Design review of a minibinder against a DUF3136 domain-containing protein

The target was a DUF3136 domain-containing protein from Cyanobacteriota.

Target sequence: MLTAGKVPTIGDLEAGFSTYCQALRRLVAEGRDVESIRRTLCWDYLSRLHTSIPQSYRSPDDLLQRYKRNPTPTRSN

Starting binder sequence: SNDDLGLSKAERMEIYEEVESLFADILASPGALSKEEILRRFKKTIKGFSERQKRFAIRVFEREARMMGLL

In silico complex, binder last:
Amino acid sequence: MLTAGKVPTIGDLEAGFSTYCQALRRLVAEGRDVESIRRTLCWDYLSRLHTSIPQSYRSPDDLLQRYKRNPTPTRSN
Amino acid sequence: SNDDLGLSKAERMEIYEEVESLFADILASPGALSKEEILRRFKKTIKGFSERQKRFAIRVFEREARMMGLL
């Protein structure tokens, strides 16, 4: 566990999803190695979301591969 | 239209995006940052904001930090 604070609830994690994805995109864009990426808090939180609500949240492994294929974020309104 | 702090929707979105970017950097760090370092980065991020903008930014920051278990 990388956090020093309170454990987020799943509802709390859902609210932060876009931020966790943004963090993962930055790591991929920087060319950080996968083992380093897996040690980050964003990886942990994305993993918890996927484990809890797999229908709604892709795994961080899946997101990583998608971002490697297209490291420039696509804007969506 | 303005909120209870007198900020337009566009202003609130800009501040929200700044705070979200701060958290993205924190969440991408290779190890846990201390609460002191997180607060230092937040204070730096809002240094040039107006008082109304700072109040909104603090509200967003506290909510996000609590939800992420960082406070």

All structures and outcomes described here were predicted by computation, and none was measured.

1. The first candidate carried L27I+P30L+M68Q. Binder L27 had rested against target T19, Y20 and Y45 and paired its backbone with target L41 and C42. Binder P30 had grazed target R32, and binder M68 had contacted target T19, Y20 and Y45. The calculation strongly disfavored the candidate relative to the start. No reliable binding mode emerged, perhaps because early branching at 27 and a polar amide at 68 disturbed the packing around target Y20.

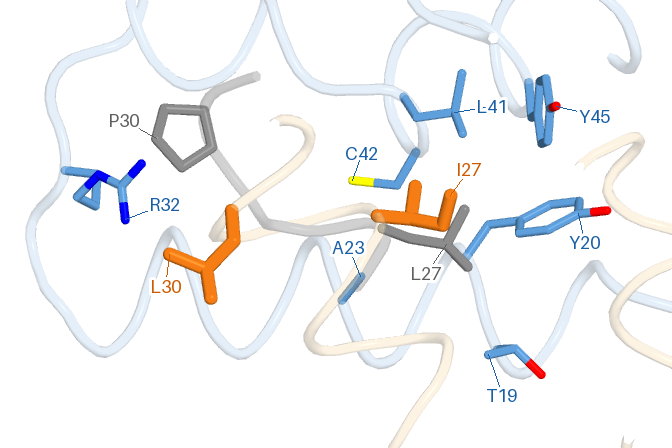
L27I and P30L are overlaid on the earlier pose near target Y20, R32 and L41, with old side chains gray, new ones orange and target residues blue. Here and below, any dashes link polar atoms that lie close in one sampled model; the description keeps to bonds found in a majority of the models.

2. A24E+D25E+A28Y+L70A replaced two alanines lying against target A23 and its neighbors, an aspartate salt-bridged to target R26, and a leucine brushing target L41. The result was a much poorer predicted binder than the start. It could not be placed with confidence, possibly because the larger residues at 24 and 28 crowded the target helix.

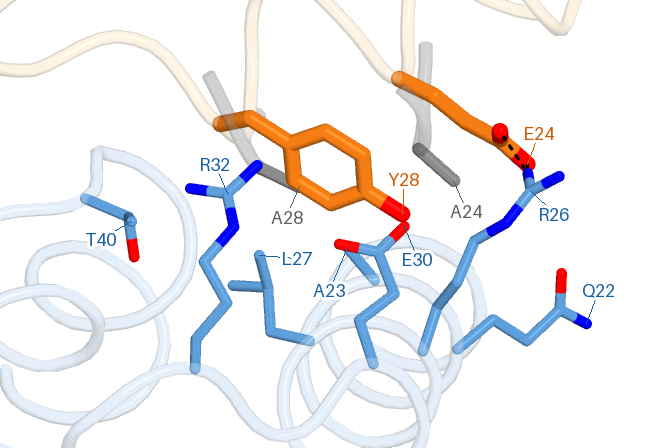
A28Y and A24E are shown with target Q22, A23, R26 and L27.

3. Next came A28M+S29K+G31E+M67F. Binder A28 had contacted target A23 and L27, binder S29 had skimmed target T40, binder G31 had no lasting partner, and binder M67 had covered target D12 and A15. The predicted gain was large, making this the best design so far. Binder M28 also reached target R26, binder K29 formed a backbone hydrogen bond with target L41, and binder E31 brushed that leucine, while binder F67 kept the old partners. Fuller packing and an anchored loop probably helped, though no edit was isolated.

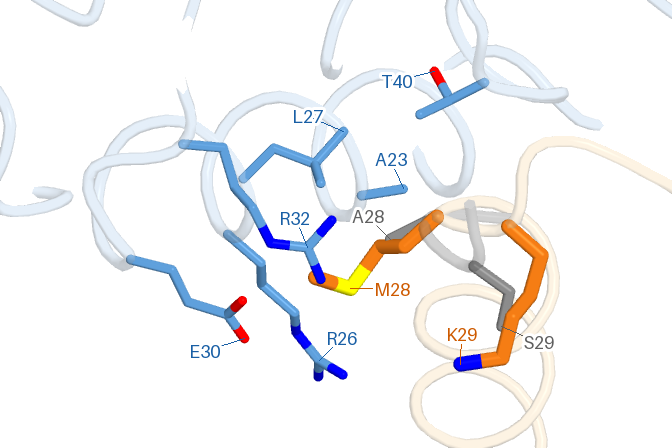
A28M and S29K appear beside target A23, R26, L27 and T40.

4. E20Q+M28Y altered a glutamate hydrogen-bonded to target S18 and T19 and the methionine against target A23, R26 and L27. This candidate was predicted to bind far more weakly than the best design so far. Its placement was uncertain; a rigid ring may not fit where flexible methionine did.

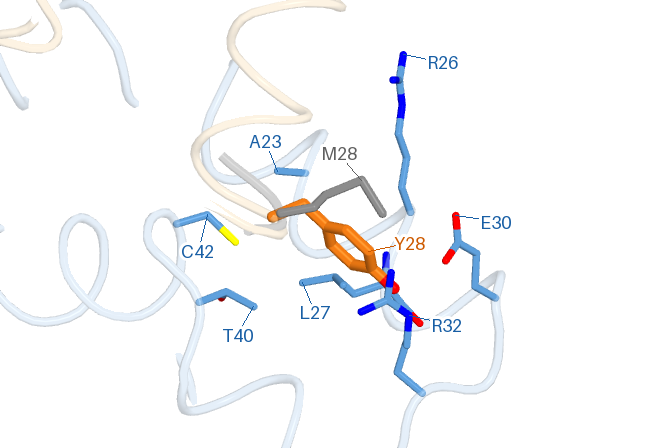
M28Y is superimposed on the earlier pose among target A23, R26 and L27.

5. In S21Q+P30Q, the serine had hydrogen-bonded to target R26, and the proline had lightly touched target R39, T40 and L41. The pair was computed to be unfavorable. Binder Q30 gained hydrogen bonds to target S36 and packing with target R39 and T40, but binder Q21 only grazed target Q22 and R26. Losing the serine's bonds may have outweighed the new loop contacts.

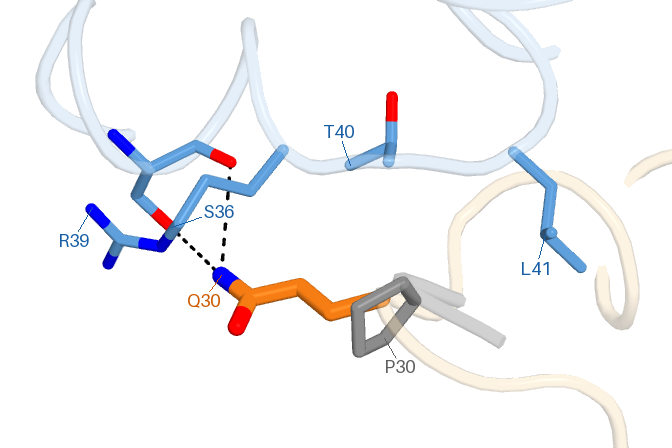
P30Q is drawn with target S36, R39, T40 and L41.

6. S21Q+A24H+L27D changed the same serine, the alanine against target Q22 and A23, and the leucine against target T19, Y20 and Y45. A large predicted loss followed, with no dependable model of the complex. Putting a carboxylate into a largely hydrophobic site was a plausible cause, although the other edits could have contributed.

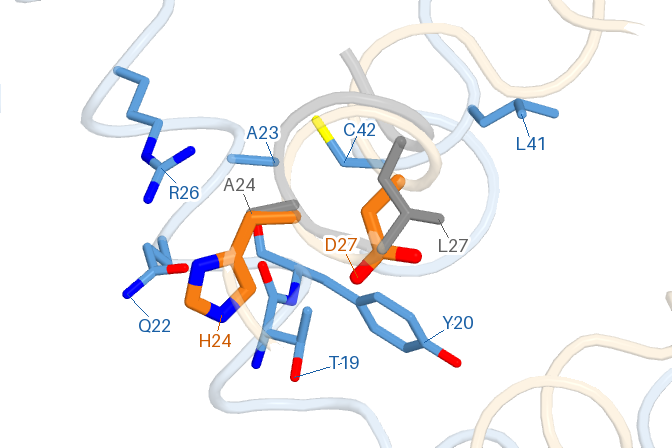
L27D and A24H are laid onto the earlier pose near target Y20, A23 and L41.

7. The edits were E20Q+F23L+M68L+L71M. Binder E20 had bonded to target S18 and T19, binder M68 had lain against target T19 and Y20, and binder F23 and L71 had brushed target T19 and K6, respectively. The calculation heavily disfavored the combination. It gave no trustworthy arrangement, so contacts could not identify the cause.

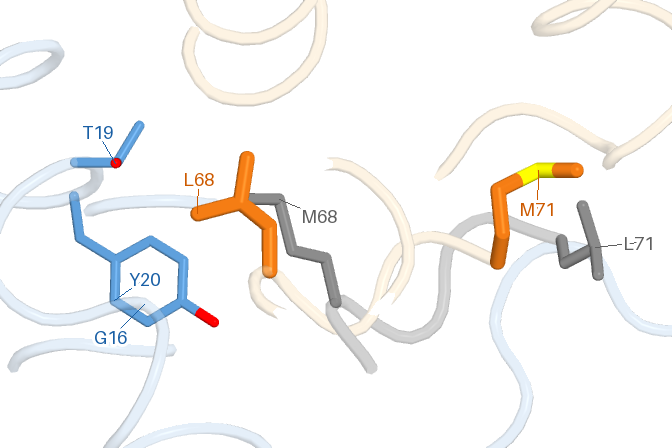
M68L and L71M are shown with target G16, T19 and Y20.

8. M28F+F67M exchanged the methionine on target A23, R26 and L27 with the phenylalanine on target D12 and A15. This was a far poorer predicted binder, without a settled binding mode. Since the starting binder had accommodated M67, the ring at 28 was the likelier problem.

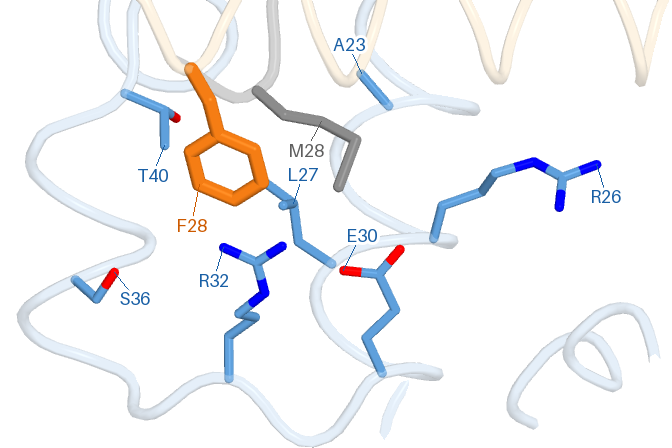
M28F is displayed among target A23, R26, L27 and T40.

9. A24V+F67L edited the alanine facing target Q22 and A23 and the phenylalanine over target D12 and A15. Predicted binding was about unchanged, and the edits were not kept. Binder V24 additionally reached target R26, binder S21 lost its bonds to that arginine, and binder L67 retained only target A15. The added packing may have offset the losses.

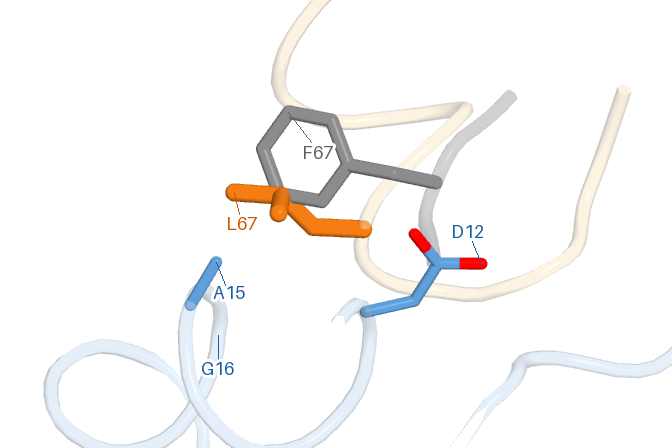
F67L appears with target D12, A15 and G16.

10. S21E+P30D put acids in place of the serine bonded to target R26 and the proline skimming target R39, T40 and L41. The candidate was computed to be very unfavorable. Binder D30 formed a salt bridge with target R39 and binder A32 met target L2, but binder E21 hardly engaged target R26. As with glutamine, the longer side chain at 21 probably missed the geometry that serine achieved.

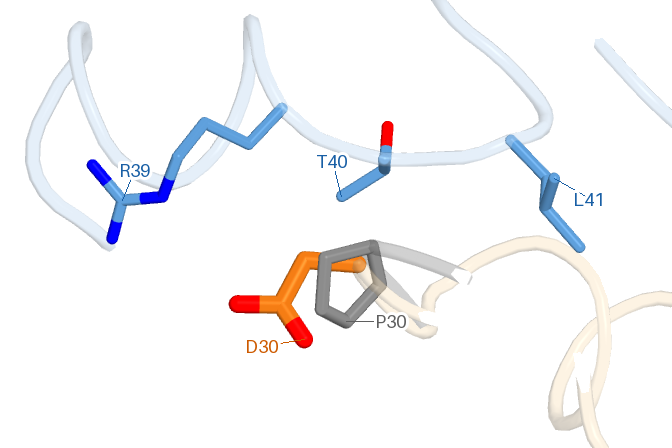
P30D is shown beside target R39, T40 and L41.

11. E20F+S21I+M28Y+F67W replaced the hydrogen-bond partners of target S18, T19 and R26, along with the side chains covering target A23 and A15. Much weaker binding was predicted, and the binder had no reliable position. Lost polar bonds and added bulk were both plausible reasons.

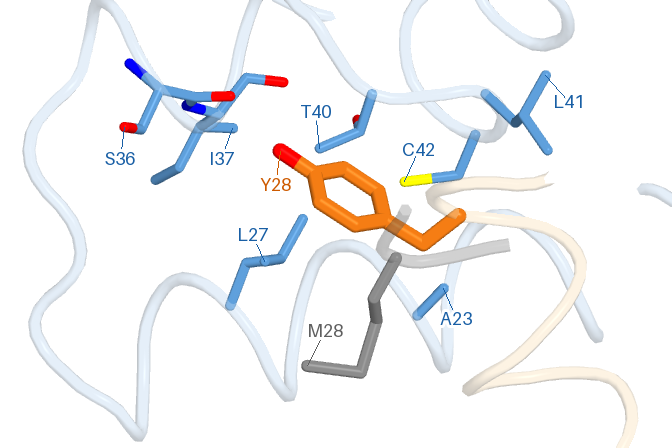
M28Y is overlaid on the earlier pose near target A23, L27 and T40.

12. P30E+A32V changed two loop residues with only glancing contacts, the proline to target R39, T40 and L41 and the alanine to target L41. The calculation favored this candidate, which became the best design so far. Binder E30 formed a salt bridge with target R39 and a hydrogen bond with target S36, while binder V32 settled against target L41. Complementary charge beside a hydrophobic contact probably secured the loop.

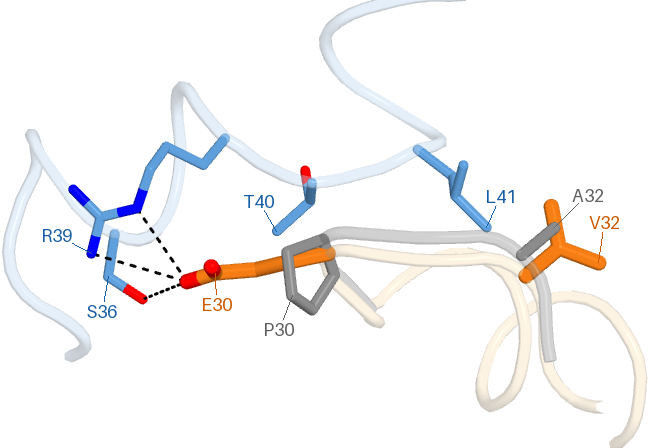
P30E and A32V are drawn with target S36, R39, T40 and L41.

13. Y16R+K43E+I58R edited one position in each binder helix, none in sustained contact with the target. Tighter binding was predicted, and all three edits were carried forward. The new residues also stayed off the target, although binder L27 regained packing against target L41. Any benefit was presumably indirect, and the contacts did not establish its source.

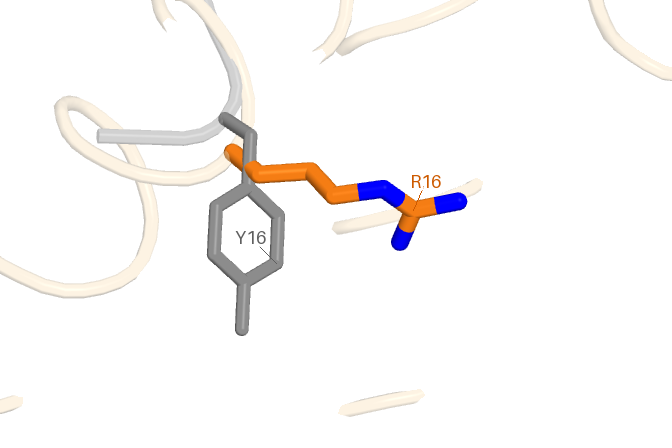
Y16R is shown with no target residue near enough to draw.

14. In E17D+I26L, the glutamate had lacked a regular target partner and the isoleucine had just reached target L41. The outcome was a predicted loss. Neither position changed its contacts, but binder L27 lost its packing against target L41, suggesting a small shift in the binder's first helix.

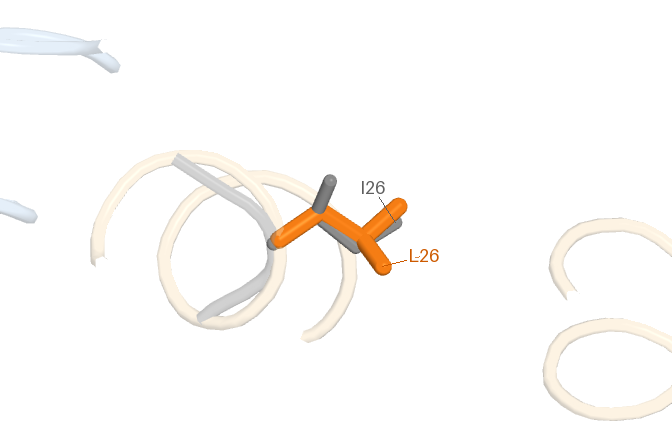
I26L appears without any target residue in drawing range.

15. A24L+M28I+K35A changed the two residues covering target A23 and its neighbors, plus a lysine that had touched target A4 and hydrogen-bonded to its backbone. The candidate was strongly disfavored by the calculation. Binder L24 spread onto target T19 and R26, but binder I28 lost target R26 and binder A35 lost target A4. Despite some new contacts elsewhere, the bonds from binder S21 to target R26 also vanished, as did binder V32's packing on target L41. Like valine, leucine at 24 may have displaced the arginine from the serine.

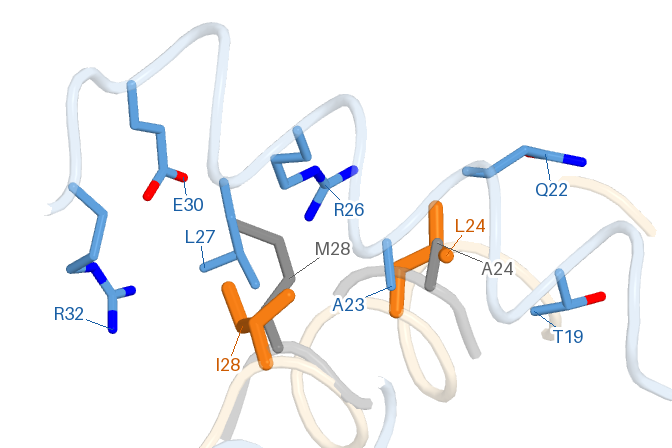
M28I and A24L are displayed with target T19, Q22, A23, R26 and L27.

16. E30R+F67L+L71F replaced the glutamate paired with target R39, the phenylalanine on target D12 and A15, and a leucine grazing target A4. The predicted loss was large, and no credible complex was obtained. Because leucine at 67 had been tolerated in candidate 9, repulsion between binder R30 and target R39 was a reasonable suspect, though L71F could not be excluded.

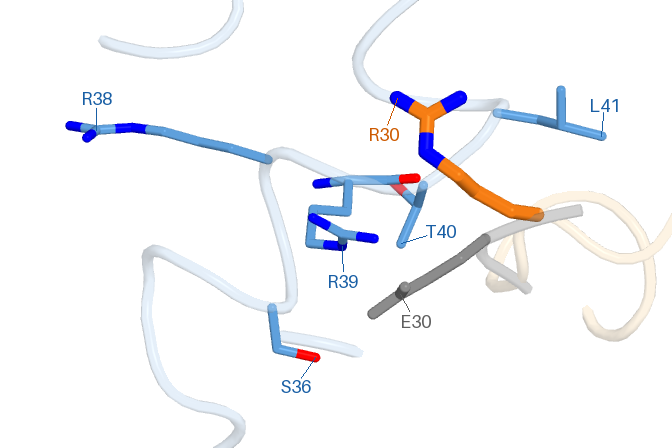
E30R is shown near target S36, R38, R39 and T40.

17. F23H+F67Y altered two phenylalanines, the first brushing target T19 and the second resting on target D12 and A15. This was a much poorer predicted binder. Binder H23 still brushed target T19, binder Y67 kept only target A15, and binder L27 traded packing on target L41 for target T19. More polar rings may have suited these sites badly, but the modest contact changes did not explain so large an effect.

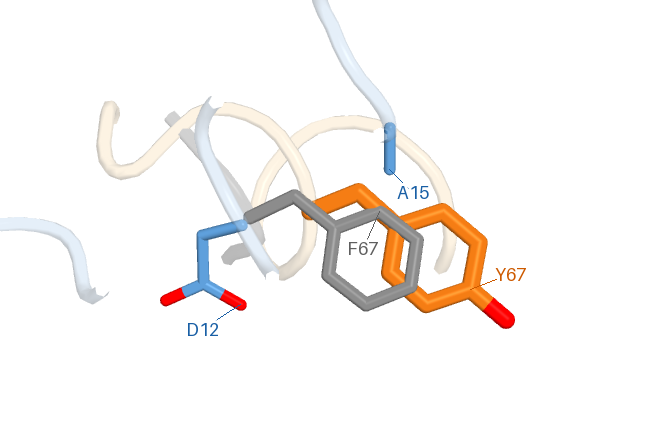
F67Y is drawn beside target D12 and A15.

18. This candidate carried E20K+S21D+E62L+M68L. Binder E20 had by now only skimmed target S18, T19 and Q22, and binder S21 had bonded to target R26. Binder E62 had no stable partner, and binder M68 had covered target T19, Y20 and Y45. The set was computed to be unfavorable and was not kept. Binder K20 hydrogen-bonded to target S18, and binder D21 bonded to target Q22 and salt-bridged target R26, but binder L68 lost target T19. The new polar contacts may not have repaid the reduced packing.

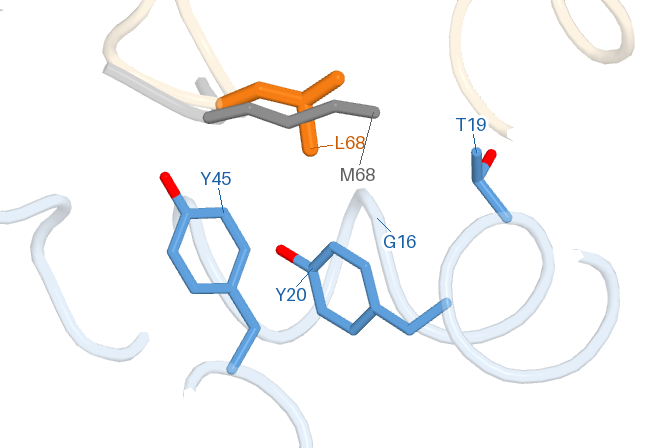
M68L appears with target G16, T19, Y20 and Y45.

The best design overall was candidate 13, a far better predicted binder than the start, with a confidently modelled interface. It carried Y16R+A28M+S29K+P30E+G31E+A32V+K43E+I58R+M67F.

Final binder sequence: SNDDLGLSKAERMEIREEVESLFADILMKEEVLSKEEILRRFEKTIKGFSERQKRFARRVFEREARFMGLL

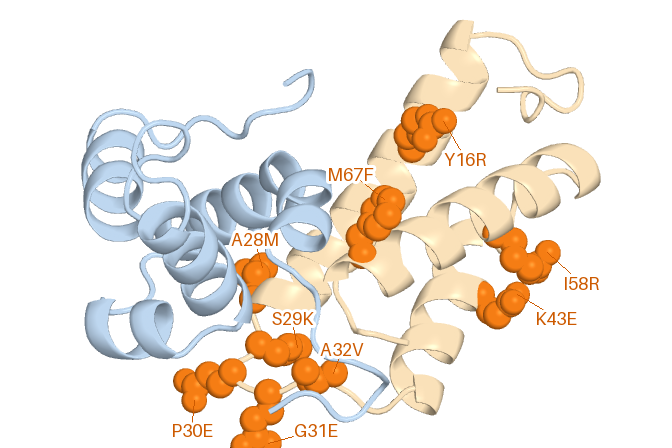
The whole final complex is shown with the target pale blue, the binder pale orange and side chains that differ from the start as orange spheres.

The predictions favored a hydrophobic center on the binder: leucine at 27 against target Y20, L41, C42 and Y45, flexible methionine at 28 against target A23, R26 and L27, phenylalanine at 67 over target D12 and A15, and methionine at 68 on target T19, Y20 and Y45. Beside it, they favored a small alanine at 24, with serine at 21 and aspartate at 25 holding target R26. Backbone hydrogen bonds from binder 27 and 29 to target L41 anchored the start of the loop, supported by glutamate at 30 facing target R39, valine at 32 on target L41 and lysine at 35 reaching target A4.

The predictions disfavored binders with aromatic rings at 28, long side chains at 21, residues larger than valine at 24, aspartate or isoleucine at 27, arginine at 30, tyrosine or tryptophan at 67, or replacements for M68. Every candidate combined edits, so these preferences for individual positions remained inferences.